A tryptophan on one of the target's helices marks the site examined here. The target is a tetratricopeptide repeat protein from Gammaproteobacteria, possibly a single domain of it, and the binder is a 119-residue nanobody. Every structure, and every gain, loss or neutral effect, is a computational estimate rather than a measurement.

Target sequence: FYRKGIGTDQNDDLAFEWCKKAANKGSESAQYALGNMYLNGVGVKQDISESQLWFKESCDNGFDFACSKVDKK

Starting nanobody: QVQLQESGGGLVQAGGSLRLSCAASGSFSRIYGGGWYRQAPGKLRELVAAIQNPTFIIYADSVKGRFTISRDNAKNTVYLQMNSLKAEDTAVYYCNALEVTEEGVRFYWGQGTQVTVSS

The predicted pose of the binder on its target:
């Protein structure tokens, strides 16, 4: 669920870049956001496998919202 | 829903300082962080600074050492202190925020505030 501002595709790309930088630095909240962006194809081509990897990383770092997104087998 | 309001822009001489504020209001669960972007005429919007918490901050190389981003969670406000301003800092500055929920994430953008640096 995304709210659009000025320059819709540019805004998604900028949001993805911001989340990607923070996620790579270990931010569990940004890792959860990045997982959602890959899941929904926001600012990046949809990639369910990449989404699952980021949700797992976020969950392993203690972000409880992400734990419910990780496939449980 | 979340509304973002930028303030603090204006006209300033080169070498001067401005402090931008981005206040979040409305109904929201949790704002995980915020950021500042800028767009000069005829250019693409670029990241200036982003903050999740006091130990997780990102700056564009062009503003490092001159700009400082900070956050007051009690006021749901993100600040950008801009020092040693240069003409090339002239742009419309936009704040954004990320709301995190169990259902997913939401991105919010402000309408922008003009910063003009005269030489």
């Amino acid at each position: 669920f995304y709210r659009k501002g000025i320059g819709t595709d540019q805004n998604d790309d900028l949001a993805f870049e911001w989340c990607k930088k923070a996620a790579n630095k270990g931010s569990e909240s940004a890792q959860y956001a990045l997982g959602n962006m890959y899941l929904n194809g926001v600012g990046v081509k949809q990639d369910i496998s990449e989404s699952q990897l980021w949700f797992k990383e976020s969950c392993d770092n203690g972000f409880d919202f992400a734990c419910s997104k990780v496939d449980k087998k | 829903q979340v509304q973002l309001q930028e303030s603090g822009g204006g006209l300033v001489q080169a070498g001067g300082s401005l402090r931008l504020s981005c206040a979040a209001s409305g109904s929201f669960s949790r704002i995980y962080g915020g950021g500042w972007y800028r767009q000069a005429p005829g250019k693409l919007r670029e990241l200036v600074a982003a903050i999740q918490n006091p130990t997780f901050i990102i700056y564009a190389d062009s503003v490092k050492g001159r700009f400082t981003i900070s956050r007051d969670n009690a006021k749901n406000t993100v600040y950008l202190q801009m020092n040693s301003l240069k003409a090339e800092d002239t742009a419309v500055y936009y704040c954004n925020a990320l709301e995190v929920t169990e259902e997913g994430v939401r991105f919010y953008w402000g309408q922008g505030t003009q910063v003009t640096v005269s030489s």

Numbering runs sequentially along each chain and follows no antibody scheme. In the starting model, binder Ala50 and Leu98 lie against the tryptophan, target Trp18. The nanobody's framework meets target Gln10, Asn11 and Leu14, its CDR2 loop covers the stretch from target Lys21 to Ser27, and its CDR3 loop reaches target Tyr32, Ala33, Met37, Phe63 and Phe65. All changes are made in the binder, each on the running best, which is initially the starting nanobody.

## Mutant 1: G34L and I51V

With G34L and I51V, predicted binding is about level with the running best. Binder Gly34 in CDR1 and Ile51 in CDR2 only graze target Trp18 beforehand. The mutant cannot be placed reliably on the target, so contacts do not explain the tie. Neither change is kept.

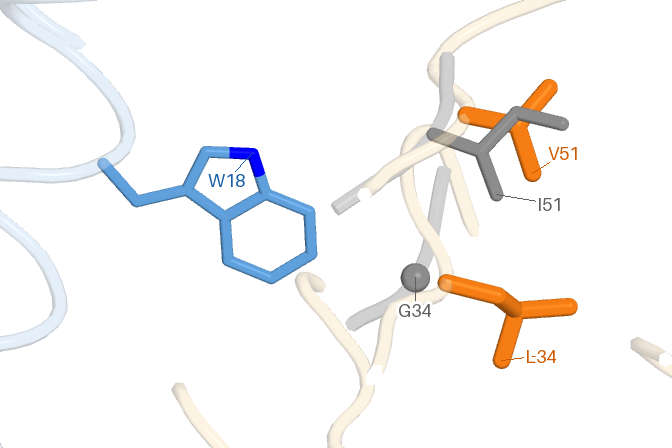
The G34L and I51V changes near target Trp18, with old side chains in gray, new ones in orange and target residues in blue. The close-ups each come from a single predicted structure, whose polar contacts are dashed; a bond that most other predictions lack is treated as absent in the text.

## Mutant 2: V105L and F107G

V105L and F107G together would, on this prediction, weaken binding. In CDR3, Val105 rests against target Tyr32 and Ala33, while Phe107 covers target Ala15, Cys19 and Met37. The mutant's position is uncertain. Removing a ring from that nonpolar patch is a plausible cost, but the leucine may also contribute. Both are dropped.

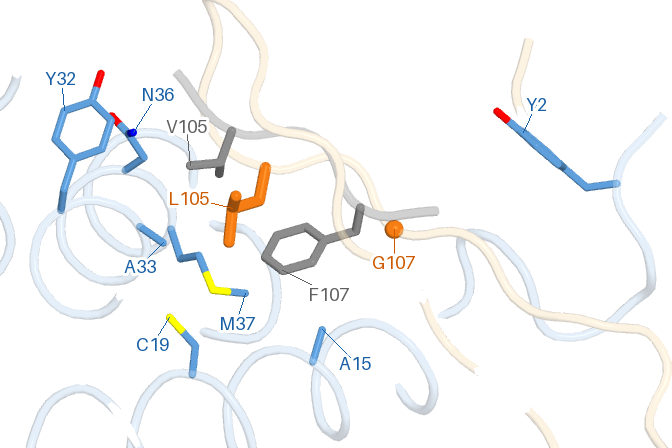
V105L and F107G with target Ala15, Cys19, Tyr32, Ala33 and Met37.

## Mutant 3: V105N

Incorporating V105N is expected to boost affinity. Valine offers only nonpolar contact with target Tyr32 and Ala33. Asparagine sits against target Ala33 and Asn36 and hydrogen-bonds to both, using the backbone of Ala33. A short amide, able to donate and accept hydrogen bonds, seems well matched to this spot. Binder Glu102 also gains a backbone hydrogen bond to target Lys69, while binder Val100 leaves target Phe65. This mutant becomes the running best.

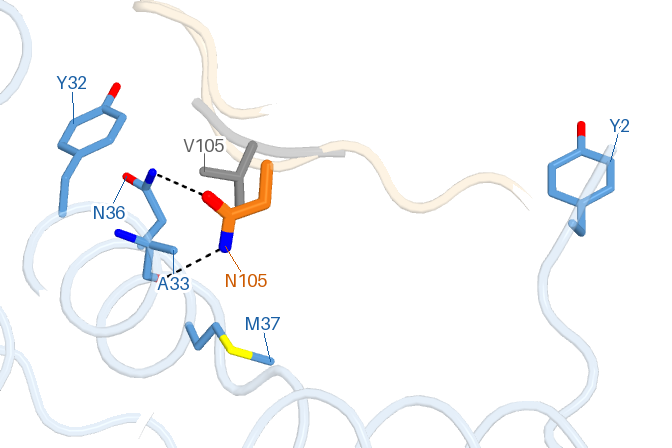
V105N with target Tyr32, Ala33, Asn36 and Met37.

## Mutant 4: G104N

The G104N variant is predicted to associate about as readily as the running best. In CDR3, Gly104 skims target Tyr32 and Asn36, and asparagine adds only glancing contact with target Asn40 and Lys69. A new backbone hydrogen bond from binder Glu103 to target Lys69 brings no evident benefit. Glycine stays.

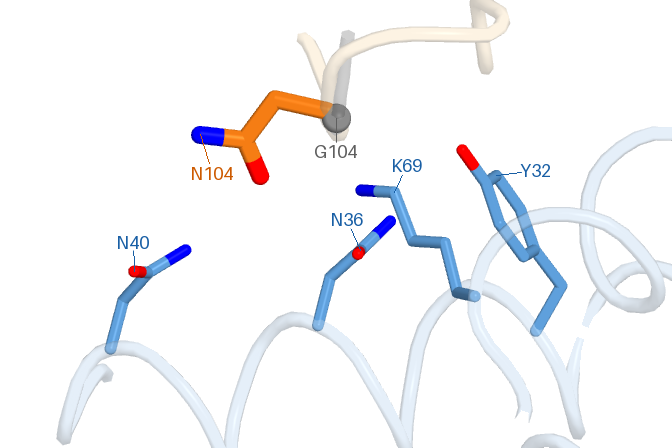
G104N with target Tyr32, Asn36, Asn40 and Lys69.

## Mutant 5: Q52R and L98R

Q52R with L98R appears, in the calculation, to impair binding severely. Gln52 in CDR2 hydrogen-bonds to target Ser27, and Leu98 in CDR3 leans on target Trp18. No dependable arrangement emerges for the mutant. Two long, charged side chains may be hard to bury here, although their effects cannot be separated. Both are discarded.

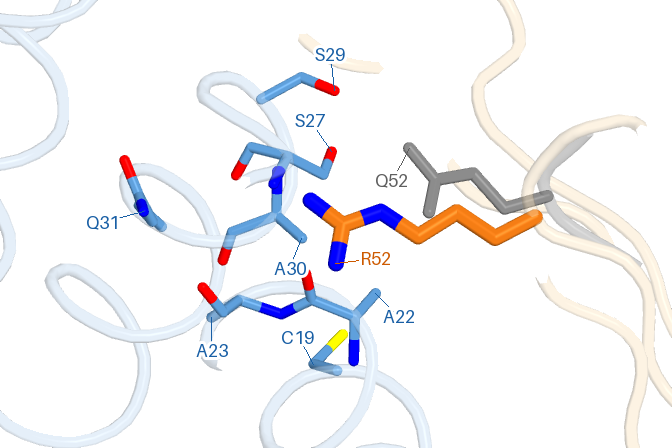
Q52R, laid onto the earlier design's pose, with target Ala22, Ser27, Ser29 and Ala30.

## Mutant 6: F56Y and N105G

Evaluation of F56Y with N105G places predicted binding far below the running best. Phe56 in CDR2 lies on target Ala22 and Lys25, and tyrosine adds a hydroxyl to its ring. Glycine removes the amide that bonds to target Ala33 and Asn36. That loss is a likely contributor, but the complex is poorly defined and neither change is isolated. Neither is retained.

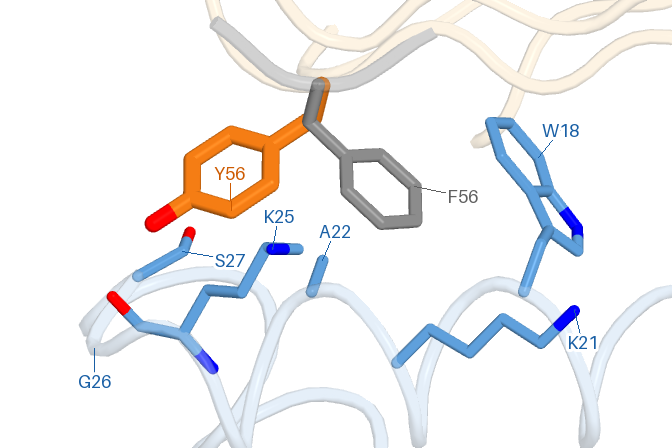
F56Y, laid onto the earlier design's pose, with target Lys21, Ala22, Lys25 and Ser27.

## Mutant 7: F107Y

F107Y leaves computed binding essentially flat. Tyrosine keeps the phenylalanine's contact with target Ala15 but loses target Met37, and binder Leu98 slips off target Trp18. The position appears to tolerate a hydroxyl without profiting from it, so phenylalanine remains.

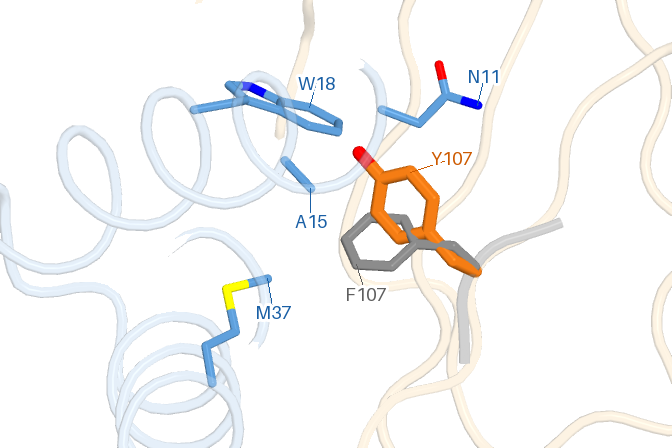
F107Y with target Asn11, Ala15, Trp18 and Met37.

## Mutant 8: T101D

On this prediction, T101D makes little difference to binding. This CDR3 residue hydrogen-bonds to target Tyr32 through its own backbone, which aspartate does as well as threonine. That probably explains the indifference to the side chain. Binder Phe56 loses contact with target Ala22, and the change is not adopted here.

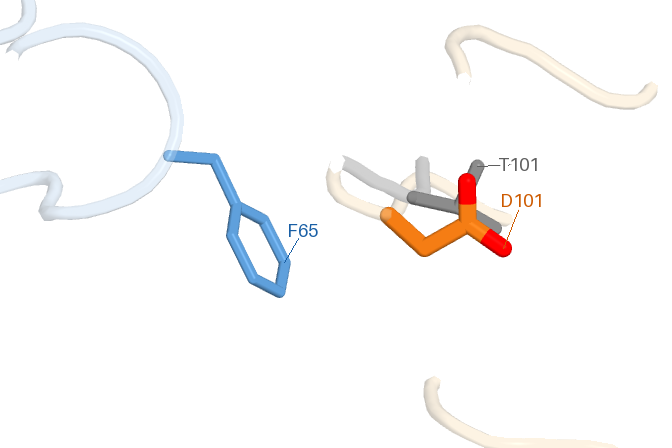
T101D with target Phe65.

## Mutant 9: F56L

Introducing F56L is not expected to alter affinity appreciably. Leucine keeps contact with target Lys25 and trades target Ala22 for Ser27. An aromatic ring therefore seems unnecessary at this CDR2 position. The running best is unchanged.

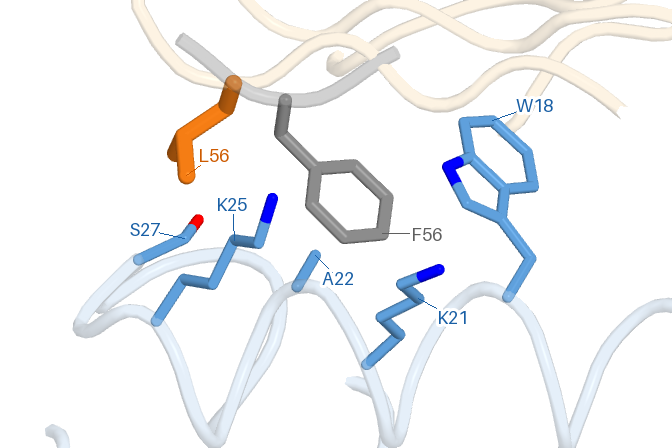
F56L with target Lys21, Ala22, Lys25 and Ser27.

## Mutant 10: G33M and N105L

The variant carrying G33M and N105L is predicted to associate far less readily than the running best. Methionine adds bulk in CDR1, where glycine just brushes target Trp18. Leucine resembles asparagine in size but cannot make its side-chain hydrogen bonds to target Ala33 and Asn36. With no trustworthy model of the complex, either change could be responsible, and both are dropped.

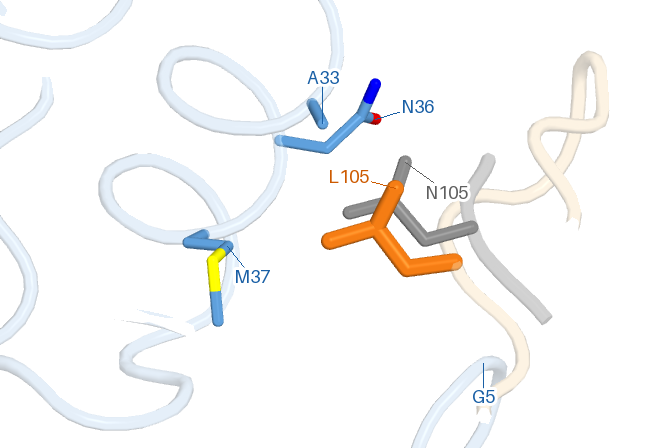
N105L with target Ala33, Asn36 and Met37.

## Mutant 11: N105K

N105K appears to impair modelled binding sharply. The mutant finds no well-defined position on the target, and this time the loss traces to a single change. Lysine can donate hydrogen bonds, but it is probably too long, or too costly to bury with its charge, to replace the amide beside target Ala33 and Asn36. Asparagine stays.

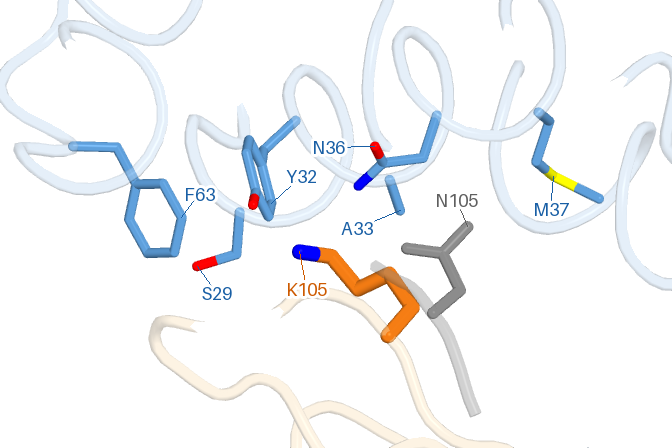
N105K with target Tyr32, Ala33, Asn36 and Met37.

## Mutant 12: G104I and N105R

Assessment of G104I with N105R puts predicted binding far below the running best. Isoleucine restricts CDR3 at a glycine that lightly meets target Tyr32 and Asn36, and arginine replaces the hydrogen-bonding asparagine. The binding mode is unresolved. The result echoes that for lysine at position 105, though isoleucine may add to the loss. Neither is kept.

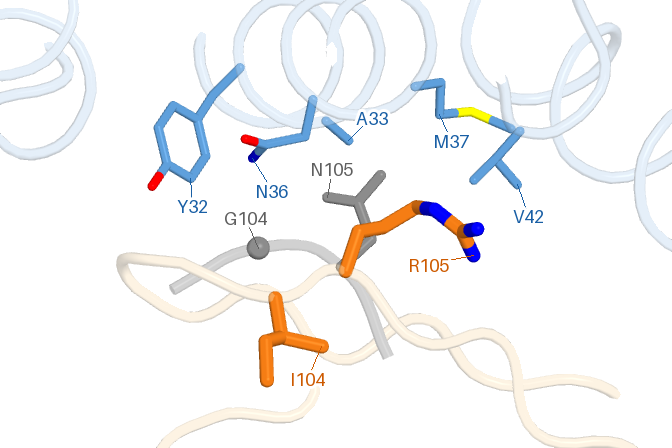
G104I and N105R with target Tyr32, Ala33, Asn36 and Met37.

## Mutant 13: E102I

With E102I, computed binding holds roughly steady. Like glutamate, isoleucine at this CDR3 position makes backbone hydrogen bonds to target Tyr32 and Lys69 and rests on target Phe65. The negative charge thus seems dispensable, even near a lysine. Glutamate remains.

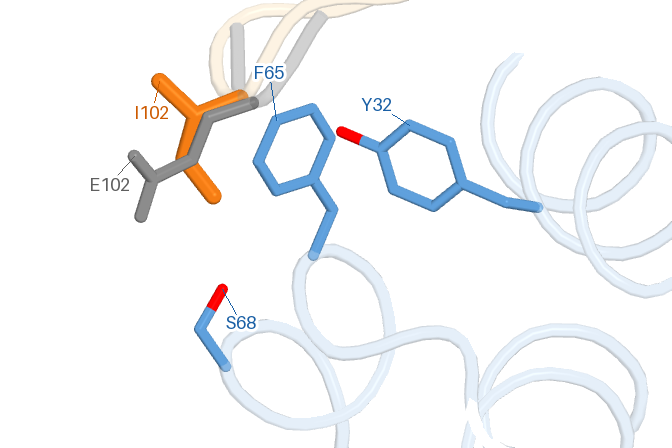
E102I with target Tyr32, Phe65 and Ser68.

## Mutant 14: F56V

F56V would, by this estimate, strengthen binding. Valine keeps the contacts with target Ala22 and Lys25 and adds Ser27. Binder Gln52 gives up its hydrogen bond to target Ser27 and settles against target Ala22 and Ala30, while binder Asn53 gains a backbone hydrogen bond to that serine. Valine is smaller than both phenylalanine and leucine, and may let CDR2 sit closer. This mutant becomes the running best.

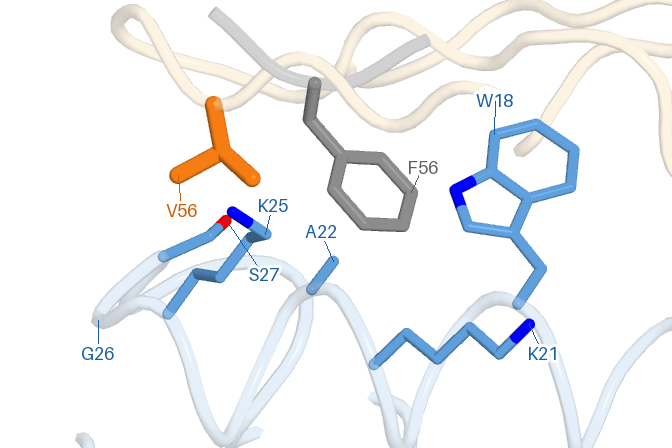
F56V with target Lys21, Ala22, Lys25 and Ser27.

## Mutant 15: N53Y and T101D

Adding N53Y and T101D is expected to raise affinity. In CDR2, tyrosine preserves the backbone hydrogen bonds from position 53 to target Ser27 and Ser29, and adds packing against Ser29. Asp101 retains its backbone bond to target Tyr32. Because T101D alone was neutral on an earlier design, the tyrosine is the likelier source of the gain. Both enter the running best.

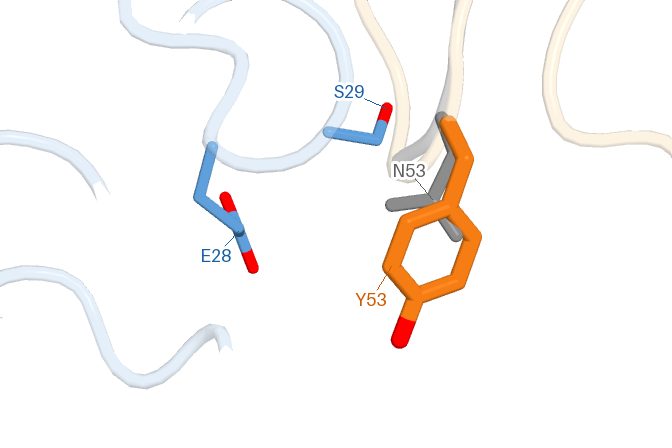
N53Y with target Glu28 and Ser29.

## Mutant 16: G34M and Y53F

The G34M and Y53F variant is predicted to associate more readily than the running best. Met34, like glycine, makes only slight contact with target Trp18, though framework Tyr37 of the binder now reaches that ring. Phe53 loses the backbone hydrogen bonds to target Ser27 and Ser29 and merely grazes the latter, and binder Pro54 leaves target Glu28. These contacts do not readily explain the gain, and neither change can be credited alone. Both are carried forward.

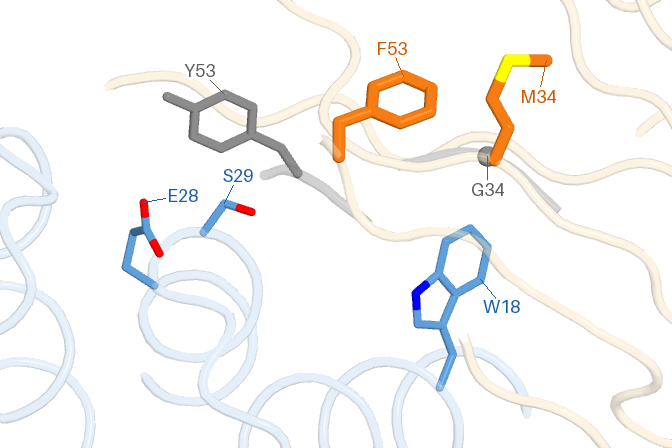
G34M and Y53F with target Trp18, Glu28 and Ser29.

## Mutant 17: I58H and F107W

I58H with F107W appears to impair predicted binding. In CDR2, Ile58 spans target Lys21, Ala22 and Lys25, whereas histidine meets target Trp18 and Lys21. Trp107 keeps target Ala15 and Cys19 but loses Met37. Binder Gln52 gains contact with target Trp18 and binder Ile57 a backbone bond to target Lys25. However, binder Tyr37 and Asn96 both leave Trp18, and Tyr37 loses its hydrogen bond to the backbone of target Leu14. The new rings may unsettle the fit, and neither is kept.

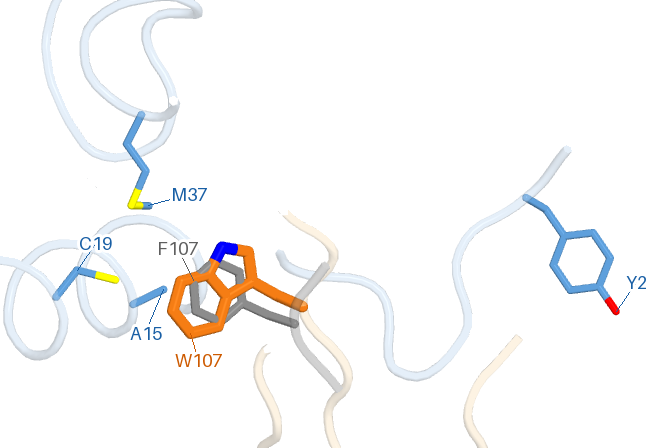
F107W with target Tyr2, Ala15, Cys19 and Met37.

## Mutant 18: G33A and A97R

Evaluation of G33A with A97R places computed binding far below the running best. Ala33 in CDR1 meets target Trp18 more firmly than glycine does, while Arg97 in CDR3 replaces a marginal contact with that ring by no stable contact. Despite a few new contacts elsewhere, binder Tyr32 leaves target Ser29 and Phe63, and binder Tyr37 leaves target Trp18. Added bulk may displace the loops, but the cause is not isolated. Both are discarded.

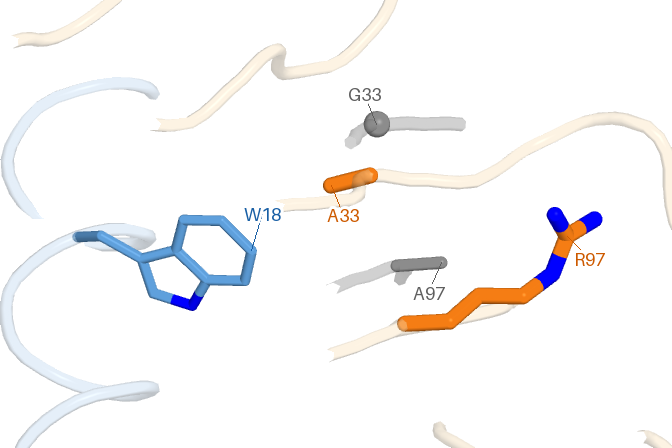
G33A and A97R with target Trp18.

## Mutant 19: V56L and I58V

With V56L and I58V, predicted binding falls below the running best. Leu56 touches the same target residues as valine: Ala22, Lys25 and Ser27. The shorter Val58 keeps target Lys21 and Lys25 but loses Ala22. Binder Gln52 leaves target Ser27, while binder Arg45 gains a hydrogen bond to target Asn11. The result fits the earlier advantage of valine at position 56, though shortening Ile58 may also matter. Neither is adopted.

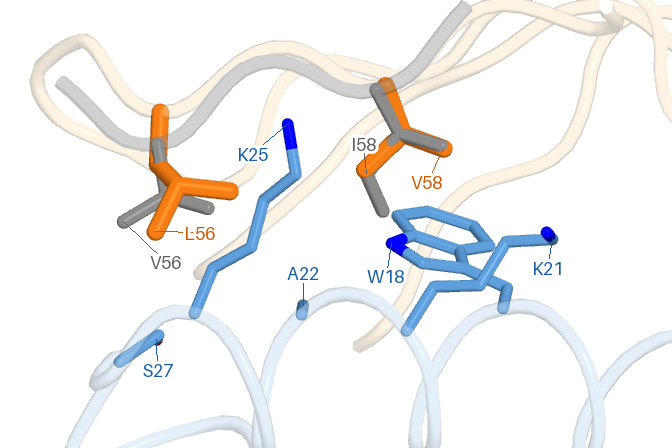
V56L and I58V with target Trp18, Lys21, Ala22, Lys25 and Ser27.

## The final design and the target's preferences

The best design is mutant 16, which differs from the start by G34M, N53F, F56V, T101D and V105N. Its predicted binding is far better than the starting nanobody's, and its interface is modelled with confidence.

Final sequence: QVQLQESGGGLVQAGGSLRLSCAASGSFSRIYGMGWYRQAPGKLRELVAAIQFPTVIIYADSVKGRFTISRDNAKNTVYLQMNSLKAEDTAVYYCNALEVDEEGNRFYWGQGTQVTVSS

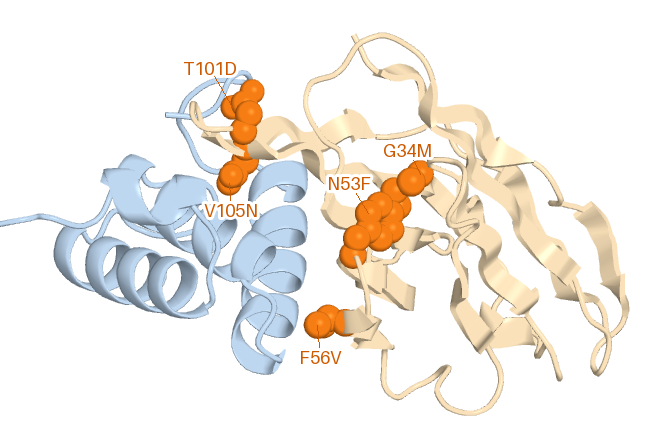
The whole final complex, with the target in pale blue, the binder in pale orange and side chains that differ from the start as orange spheres.

The predictions favor an uncharged surround for target Trp18, supplied by binder Tyr37, Ala50, Gln52, Asn96 and Leu98, with binder Tyr37, Arg45 and Trp109 covering target Leu14. The clearest side-chain preferences are a short amide at binder position 105, bonding to target Ala33 and Asn36, and a compact valine at position 56, against target Ala22, Lys25 and Ser27. Binder Ile58 and Phe107 supply nonpolar packing that no tested replacement improves. Binder positions 101 and 102 hold target Tyr32 through their backbones and accept the substitutions tried. An aromatic residue at binder position 53 and methionine at 34 accompany gains, but only in paired changes.

The predictions argue most directly against lysine at binder position 105. On the weaker evidence of paired changes, they also disfavor glycine, leucine or arginine there, arginine at 52, 97 or 98, any side chain tried at 33, and removing or substantially enlarging the ring at 107.